User: The target is the CdiI immunity protein domain-containing protein from Thermosporothrix.

Target sequence: MDIVLDTVCTFDKVVNQFLAEYCEIGEDLRITDDELFHEFRQYWLQVTHDDHYPALLGQFRVYLTEHGYRSSSGKHPEWYGLTLRKR

Starting nanobody, numbered sequentially along the chain: QVQLQESGGGLVQAGGSLRLSCAASGSIGDNDIAGWYRQAPGKQREFVAISRGESRFYAGSVKGRFTISRDNAKNTVYLQMNSLEPEDTAVYYCNVLDAFDEYWGQGTQVTVSA

Predicted starting complex, target first:
């Protein structure tokens, strides 16, 4: 069991933990935006107990873009460079 | 806390090579994401390369010219930059993301002259 933070978690810290624990990186990896956000939102709820955080999806997408992950355009965007670890 | 210090920047002519190093004050684990970003004057910081374990991911503009590597025994991340172009001129930042925090170095200047 990893160290559990019992203070207010920032958005960045929660995303960092999600990437480290739930995601893989690689040149050939991709995942749909819908699937990735579904898992991140579940993790967010589990960690923060906050189901009313405003613009969570938008902030998540900005964070990924700033860290080099690129998404396709269209109705069903995909992220390149990462996917979810198999459980 | 992990502290990161970049080195190896400098002035080089187009077509030349440089190797950047990023020394970490603590352990860089196989599951930690280590990488390089760069920022040119008046532009947003942009992604260059990241690695985790044996996995690597590069920006399209540097793929084939730059190689990220790491030596976990020395707690050091490297960026080998070949075939440098004036457009590669920027401050290069090392970044490490572990399960708890994200760490940034202070940057090293790379200048590529025509």
């Amino acid at each position: 069991m990893d160290i559990v933070l019992d203070t207010v978690c920032t958005f960045d810290k929660v995303v960092n933990q999600f990437l480290a624990e739930y995601c893989e990186i690689g040149e050939d990896l991709r995942i749909t935006d819908d699937e990735l956000f579904h898992e991140f939102r579940q993790y967010w709820l589990q960690v923060t107990h906050d189901d009313h955080y405003p613009a969570l999806l938008g902030q998540f997408r900005v964070y990924l873009t700033e860290h080099g992950y690129r998404s396709s355009s269209g109705k069903h965007p995909e992220w390149y460079g990462l996917t979810l670890r198999k459980r | 806390q992990v502290q990161l210090q970049e080195s190896g920047g400098g002035l080089v002519q187009a077509g030349g090579s440089l190797r950047l190093s990023c020394a970490a004050s603590g352990s860089i684990g196989d599951n930690d994401i280590a990488g390089w970003y760069r920022q040119a004057p008046g532009k947003q910081r942009e992604f260059v390369a990241i690695s985790r374990g044996e996995s690597r991911f590069y920006a399209g503009s540097v793929k084939g010219r730059f190689t990220i590597s790491r030596d976990n025994a020395k707690n050091t991340v490297y960026l080998q930059m070949n075939s440098l172009e004036p457009e590669d001129t920027a401050v290069y930042y090392c970044n490490v993301l572990d399960a708890f925090d994200e760490y940034w170095g202070q940057g090293t200047q790379v200048t590529v002259s025509a």

Advisor: All structures and binding effects discussed here are predicted, not measured.

User: What happens with Ile33→Ala and Phe57→Ile in the binder?

Advisor: Ile33 in CDR1 grazes target Ile25 and Tyr69, while Phe57 in CDR2 rests against target Glu27, Tyr69 and Gly81. Predicted affinity is much lower than for the starting design, our reference. No reliable binding arrangement emerges. Both substitutions shrink nonpolar side chains and may loosen the fit, but their effects cannot be separated.

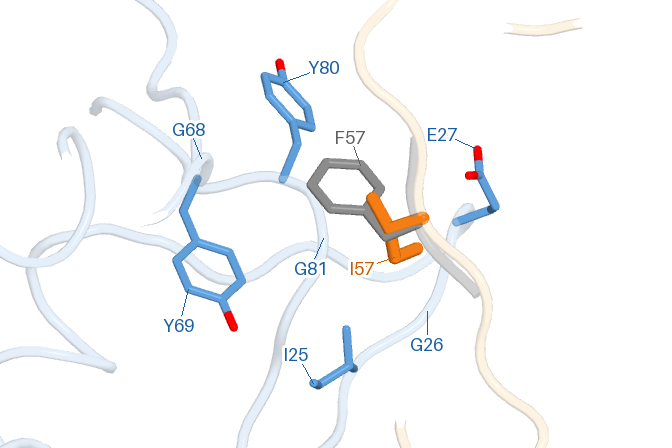
Phe57→Ile is overlaid on the reference near target Glu27, Tyr69 and Gly81, with the old side chain gray, the new one orange and target residues blue. These views use one predicted model apiece and draw its polar contacts as dashes; the text follows the consensus of the predictions, so the two can differ.

User: What about Asn31→Tyr?

Advisor: Asn31 in CDR1 only brushes target Arg85. The modelled interaction gets far weaker, and the binder's placement becomes uncertain. A bulky aromatic ring may not fit where the small amide sits.

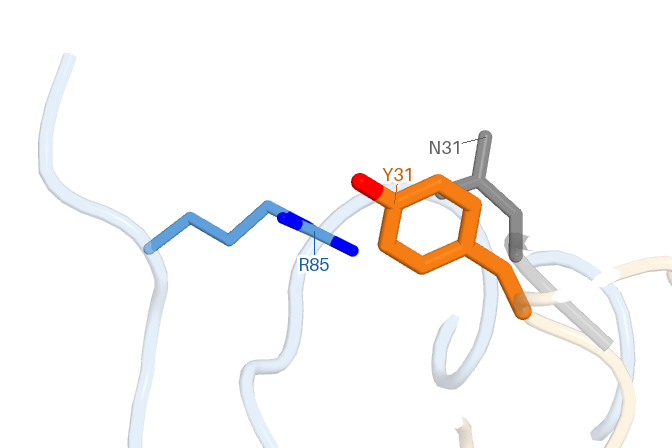
Asn31→Tyr is shown beside target Arg85.

User: And Ile50→Ala with Ala99→Val?

Advisor: Ile50 in CDR2 lies against target Ile25 and Tyr69, and Ala99 in CDR3 lightly contacts target Gln17 and Ala20. This variant has much lower predicted affinity and no dependable bound structure. Alanine might leave a hydrophobic gap, or valine might crowd the target helix.

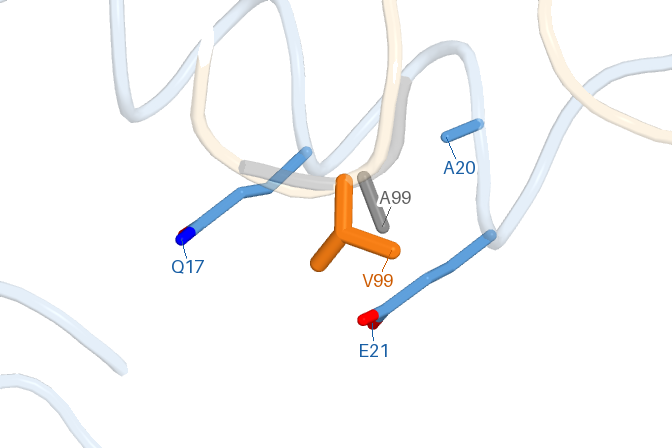
Ala99→Val is overlaid on the reference near target Gln17, Ala20 and Glu21.

User: How does Ile33→Arg with Ala99→Gln fare?

Advisor: Ile33 sits at the edge of target Ile25 and Tyr69, and Ala99 just reaches target Gln17 and Ala20. The pair greatly weakens the modelled interaction, leaving the new contacts unresolved. Long polar side chains may be hard to accommodate at either site, particularly a charged one beside a hydrophobic patch.

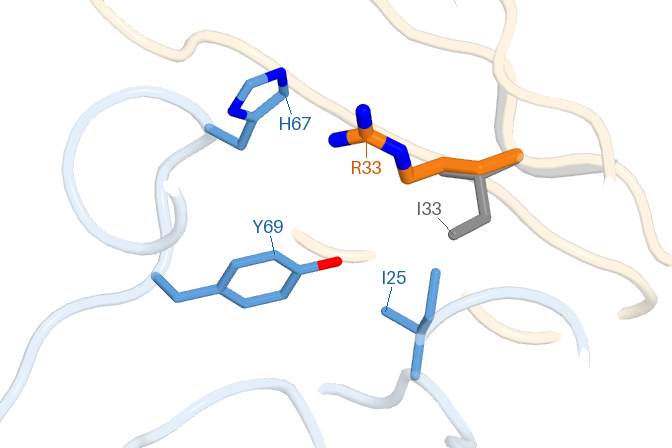
Ile33→Arg is overlaid on the reference near target Ile25, His67 and Tyr69.

User: What does Leu97→Asp do?

Advisor: Leu97 in CDR3 leans on target Asn16. Predicted affinity is far lower, and the complex cannot be modelled with confidence. Aspartate offers less nonpolar surface, and partly burying its charge is probably costly.

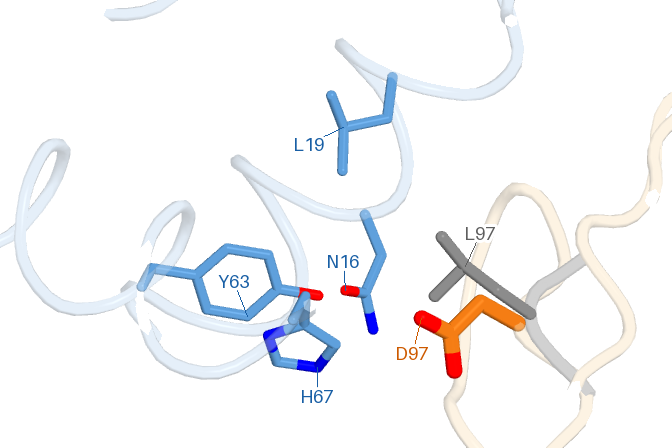
Leu97→Asp is overlaid on the reference among target Asn16, Leu19, Tyr63 and His67.

User: What about Ile33→Leu alone?

Advisor: Ile33 has only glancing contact with target Ile25 and Tyr69. The modelled interaction gets much weaker, with no trustworthy placement. Leucine keeps the size and hydrophobicity, so branching may matter, although such light contacts do not explain so large a loss.

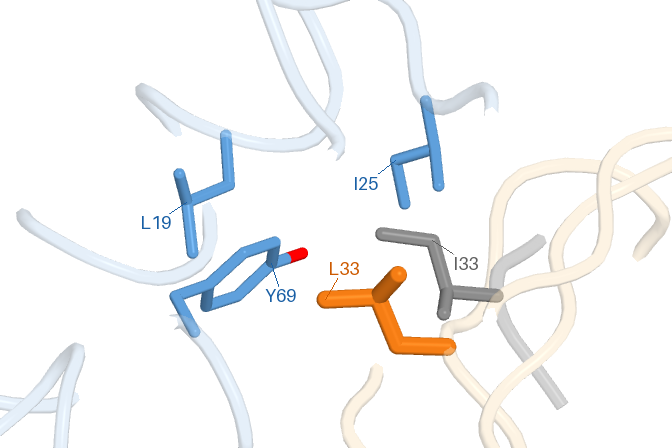
Ile33→Leu is shown with target Leu19, Ile25 and Tyr69.

User: And Tyr58→Met?

Advisor: Tyr58 in CDR2 skims target Glu27. Predicted affinity is higher, and this variant becomes the reference. Met58 hydrogen-bonds to target Glu27 through its backbone. The benefit may therefore be indirect, with a more flexible side chain letting the main chain settle against the target.

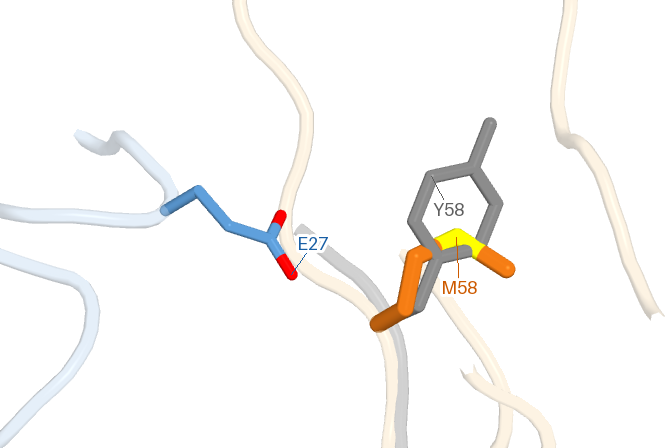
Tyr58→Met is shown beside target Glu27.

User: What happens with Asn31→Val and Ala99→Ser?

Advisor: In the new reference, Asn31 hydrogen-bonds to the target's Ala20 backbone and to its Arg85, while Ala99 forms a backbone-to-backbone hydrogen bond with target Gln17. The modelled interaction becomes far weaker, and its geometry is uncertain. Valine cannot reproduce asparagine's side-chain bonds, a plausible cause, though serine may also contribute.

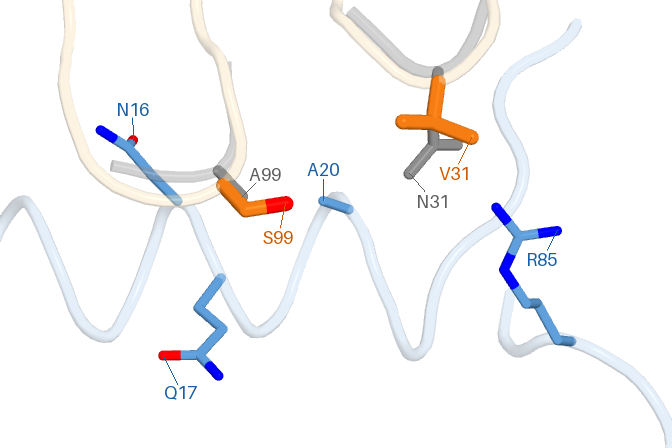
Asn31→Val and Ala99→Ser are shown with target Gln17, Ala20 and Arg85.

User: How about Glu102→Thr?

Advisor: Glu102 in CDR3 sits against target His67 and hydrogen-bonds to it. Threonine gives much lower predicted affinity and no well-defined complex. It is shorter and uncharged, so it probably cannot engage the histidine as the carboxylate does.

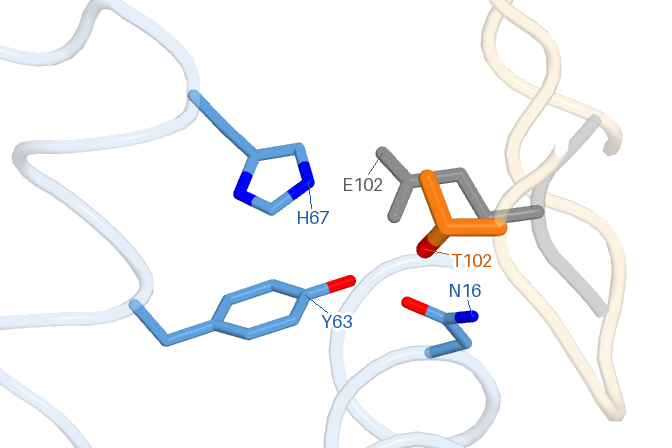
Glu102→Thr is shown with target Asn16, Tyr63 and His67.

User: And Arg56→Ser with Phe57→Lys?

Advisor: Arg56 in CDR2 shares a main-chain hydrogen bond with target Glu27, and Phe57 covers target Glu27, Tyr69, Tyr80 and Gly81. The modelled interaction gets much weaker, and the binder cannot be placed reliably. Lysine may suit this partly aromatic surface poorly, despite the nearby glutamate, while serine could alter the local backbone.

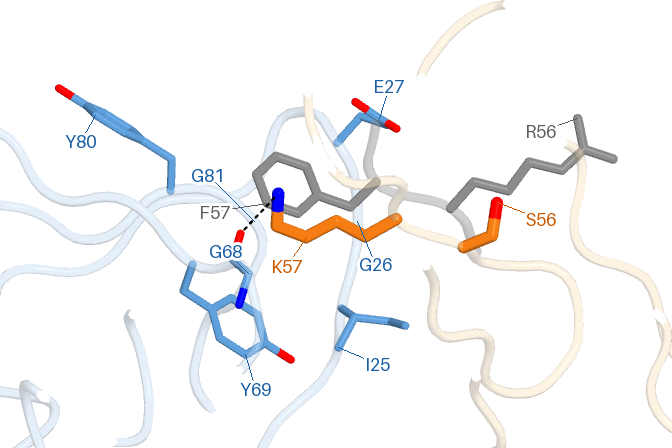
Arg56→Ser and Phe57→Lys are shown with target Glu27, Tyr69, Tyr80 and Gly81.

User: What does Ala99→Gly do?

Advisor: The Ala99 backbone hydrogen-bonds to that of target Gln17. The modelled interaction gets stronger, so Gly99 joins Met58 in the reference. Its backbone now bonds to target Asn16 instead, and binder Asp101 also gains a backbone hydrogen bond to that residue. Removing the methyl group may let CDR3 fit the helix more closely.

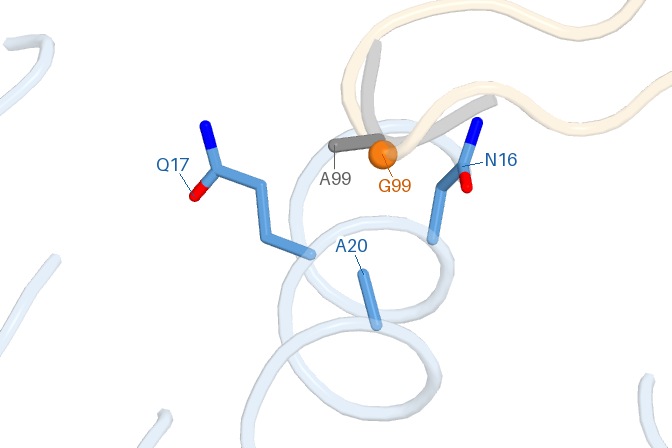
Ala99→Gly is shown with target Asn16, Gln17 and Ala20.

User: What about Ser55→Thr?

Advisor: Ser55 in CDR2 rests on target Ile25. Predicted affinity is far lower. Threonine keeps that contact, but the backbone hydrogen bond between binder Arg56 and target Glu27 disappears. The added branch may displace the neighbouring main chain.

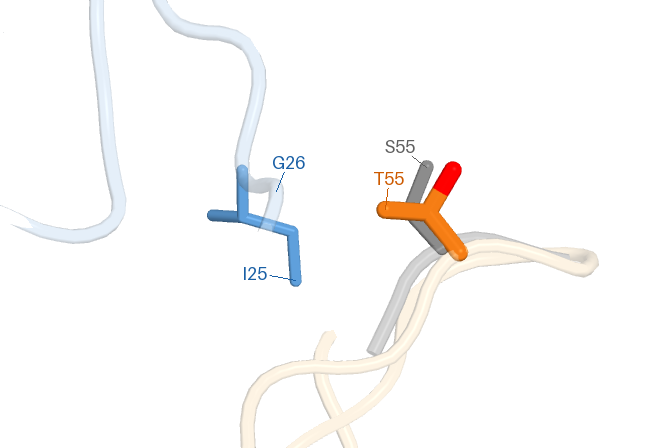
Ser55→Thr is shown with target Ile25 and Gly26.

User: And Arg52→Thr?

Advisor: Arg52 in CDR2 hydrogen-bonds to the target backbone at Leu19 and Cys23 and lies along target Ile25, near the like charge of target Arg85. The substitution makes the modelled interaction much weaker, with no credible bound arrangement. Threonine is probably too short to make those bonds, a loss that seems to outweigh any relief from repulsion.

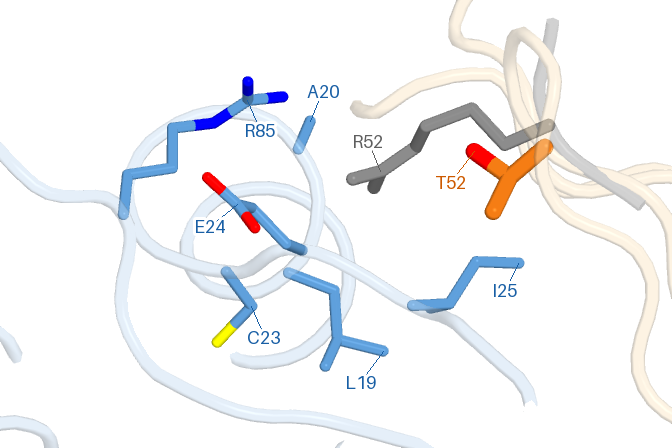
Arg52→Thr is overlaid on the reference near target Leu19, Cys23, Ile25 and Arg85.

User: How does Phe57→Leu with Leu97→Ile fare?

Advisor: Phe57 contacts target Glu27, Tyr69, Tyr80 and Gly81, and Leu97 meets target Asn16. Predicted affinity is higher, and both substitutions enter the reference. Leu57 retains those contacts except Tyr80, and Ile97 stays against Asn16.

Elsewhere, binder Gly99 bonds backbone to backbone with target Gln17, and binder Phe100 replaces Gly99 and Asp101 in making a backbone hydrogen bond to target Asn16. Binder Ser55 no longer nestles against target Ile25 but hydrogen-bonds to its backbone. Reshaping the side chains while keeping them nonpolar may improve the fit, though neither substitution can be credited alone.

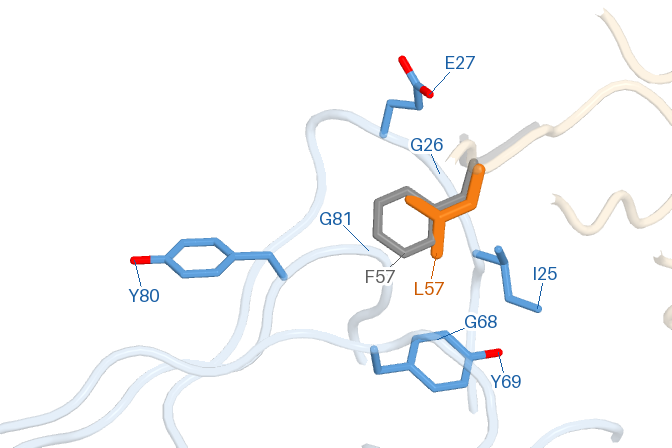
Phe57→Leu is shown with target Glu27, Tyr69, Tyr80 and Gly81.

User: What happens with Ser55→Ile?

Advisor: Ser55 hydrogen-bonds to the backbone of target Ile25. With isoleucine, predicted affinity is much lower and the binding geometry is unresolved. The larger, branched side chain has no hydroxyl and may crowd the target strand.

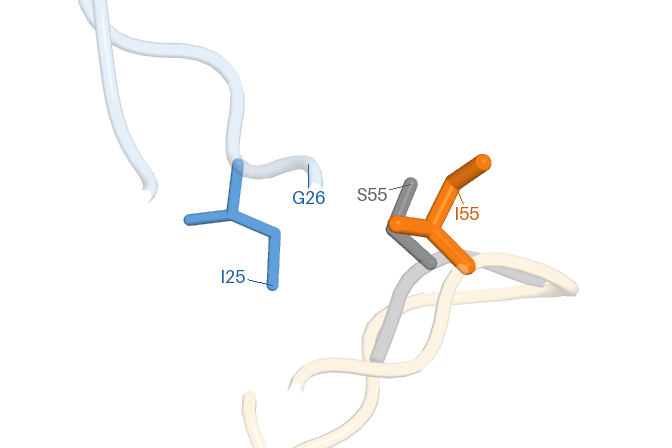
Ser55→Ile is shown beside target Ile25 and Gly26.

User: How about Leu57→Asp?

Advisor: Leu57 lies across target Glu27, Tyr69 and Gly81. The modelled interaction gets far weaker, and no new contacts can be assigned with confidence. Aspartate probably sacrifices nonpolar contact while bringing a negative charge close to that of Glu27.

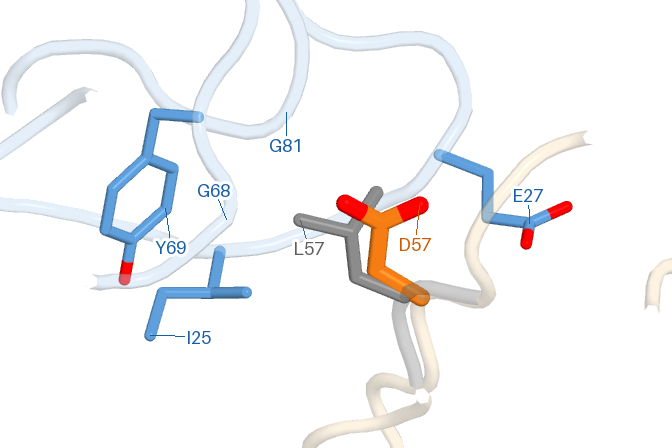
Leu57→Asp is overlaid on the reference near target Glu27, Tyr69 and Gly81.

User: And Ser55→Val?

Advisor: The reference serine makes its hydrogen bond to the target Ile25 main chain. Predicted affinity is much lower. Valine touches Ile25 but loses the bond. Because threonine has a hydroxyl and also fares poorly, the common problem may be the branching next to the backbone that threonine, isoleucine and valine share.

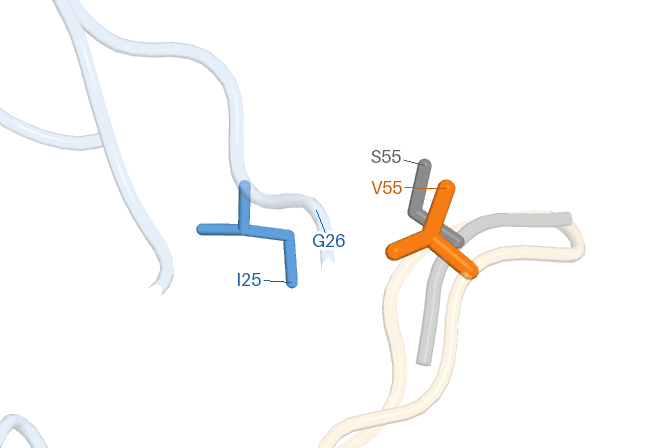
Ser55→Val is shown with target Ile25 and Gly26.

User: Which design is best overall?

Advisor: It is the reference carrying Phe57→Leu, Tyr58→Met, Leu97→Ile and Ala99→Gly. Its predicted affinity is much higher than the starting design's, and its interface is modelled with confidence.

Final sequence: QVQLQESGGGLVQAGGSLRLSCAASGSIGDNDIAGWYRQAPGKQREFVAISRGESRLMAGSVKGRFTISRDNAKNTVYLQMNSLEPEDTAVYYCNVIDGFDEYWGQGTQVTVSA

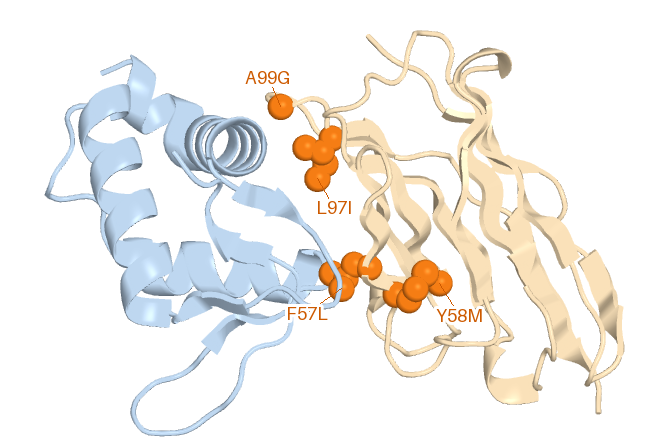
The final complex shows the target in pale blue and the binder in pale orange, with side chains that differ from the start as orange spheres.

User: What does this target want from a binder?

Advisor: The predictions favor well-fitted nonpolar side chains around target Ile25 and Tyr69, supplied by binder Ile33, Ile50 and Leu57. Shape appears to matter too, since even leucine is disfavored at position 33.

Nearby, they favor hydrogen bonds to the target backbone, from the binder's long Arg52, compact Asn31 and small, unbranched Ser55. Target Glu27 accepts a salt bridge from binder Lys63 and bonds to the Met58 backbone.

Along the target helix bearing Asn16 and Gln17, the preference is for a nonpolar residue at binder position 97 and glycine at 99, with the CDR3 backbone making the hydrogen bonds. Binder Asp101 pairs with target Lys13, and binder Glu102 bonds to target His67, which framework Tyr37 and Phe47 also contact. The roles of Tyr37, Phe47, Lys63 and Asp101 rest on modelled contacts alone, as no variant changes them.

The predictions argue against aspartate at binder positions 57 and 97, branching next to the backbone at 55, a bulky ring at 31, and shortening Arg52 or Glu102. Larger residues at 99 also look unfavorable, although they appear only alongside other substitutions.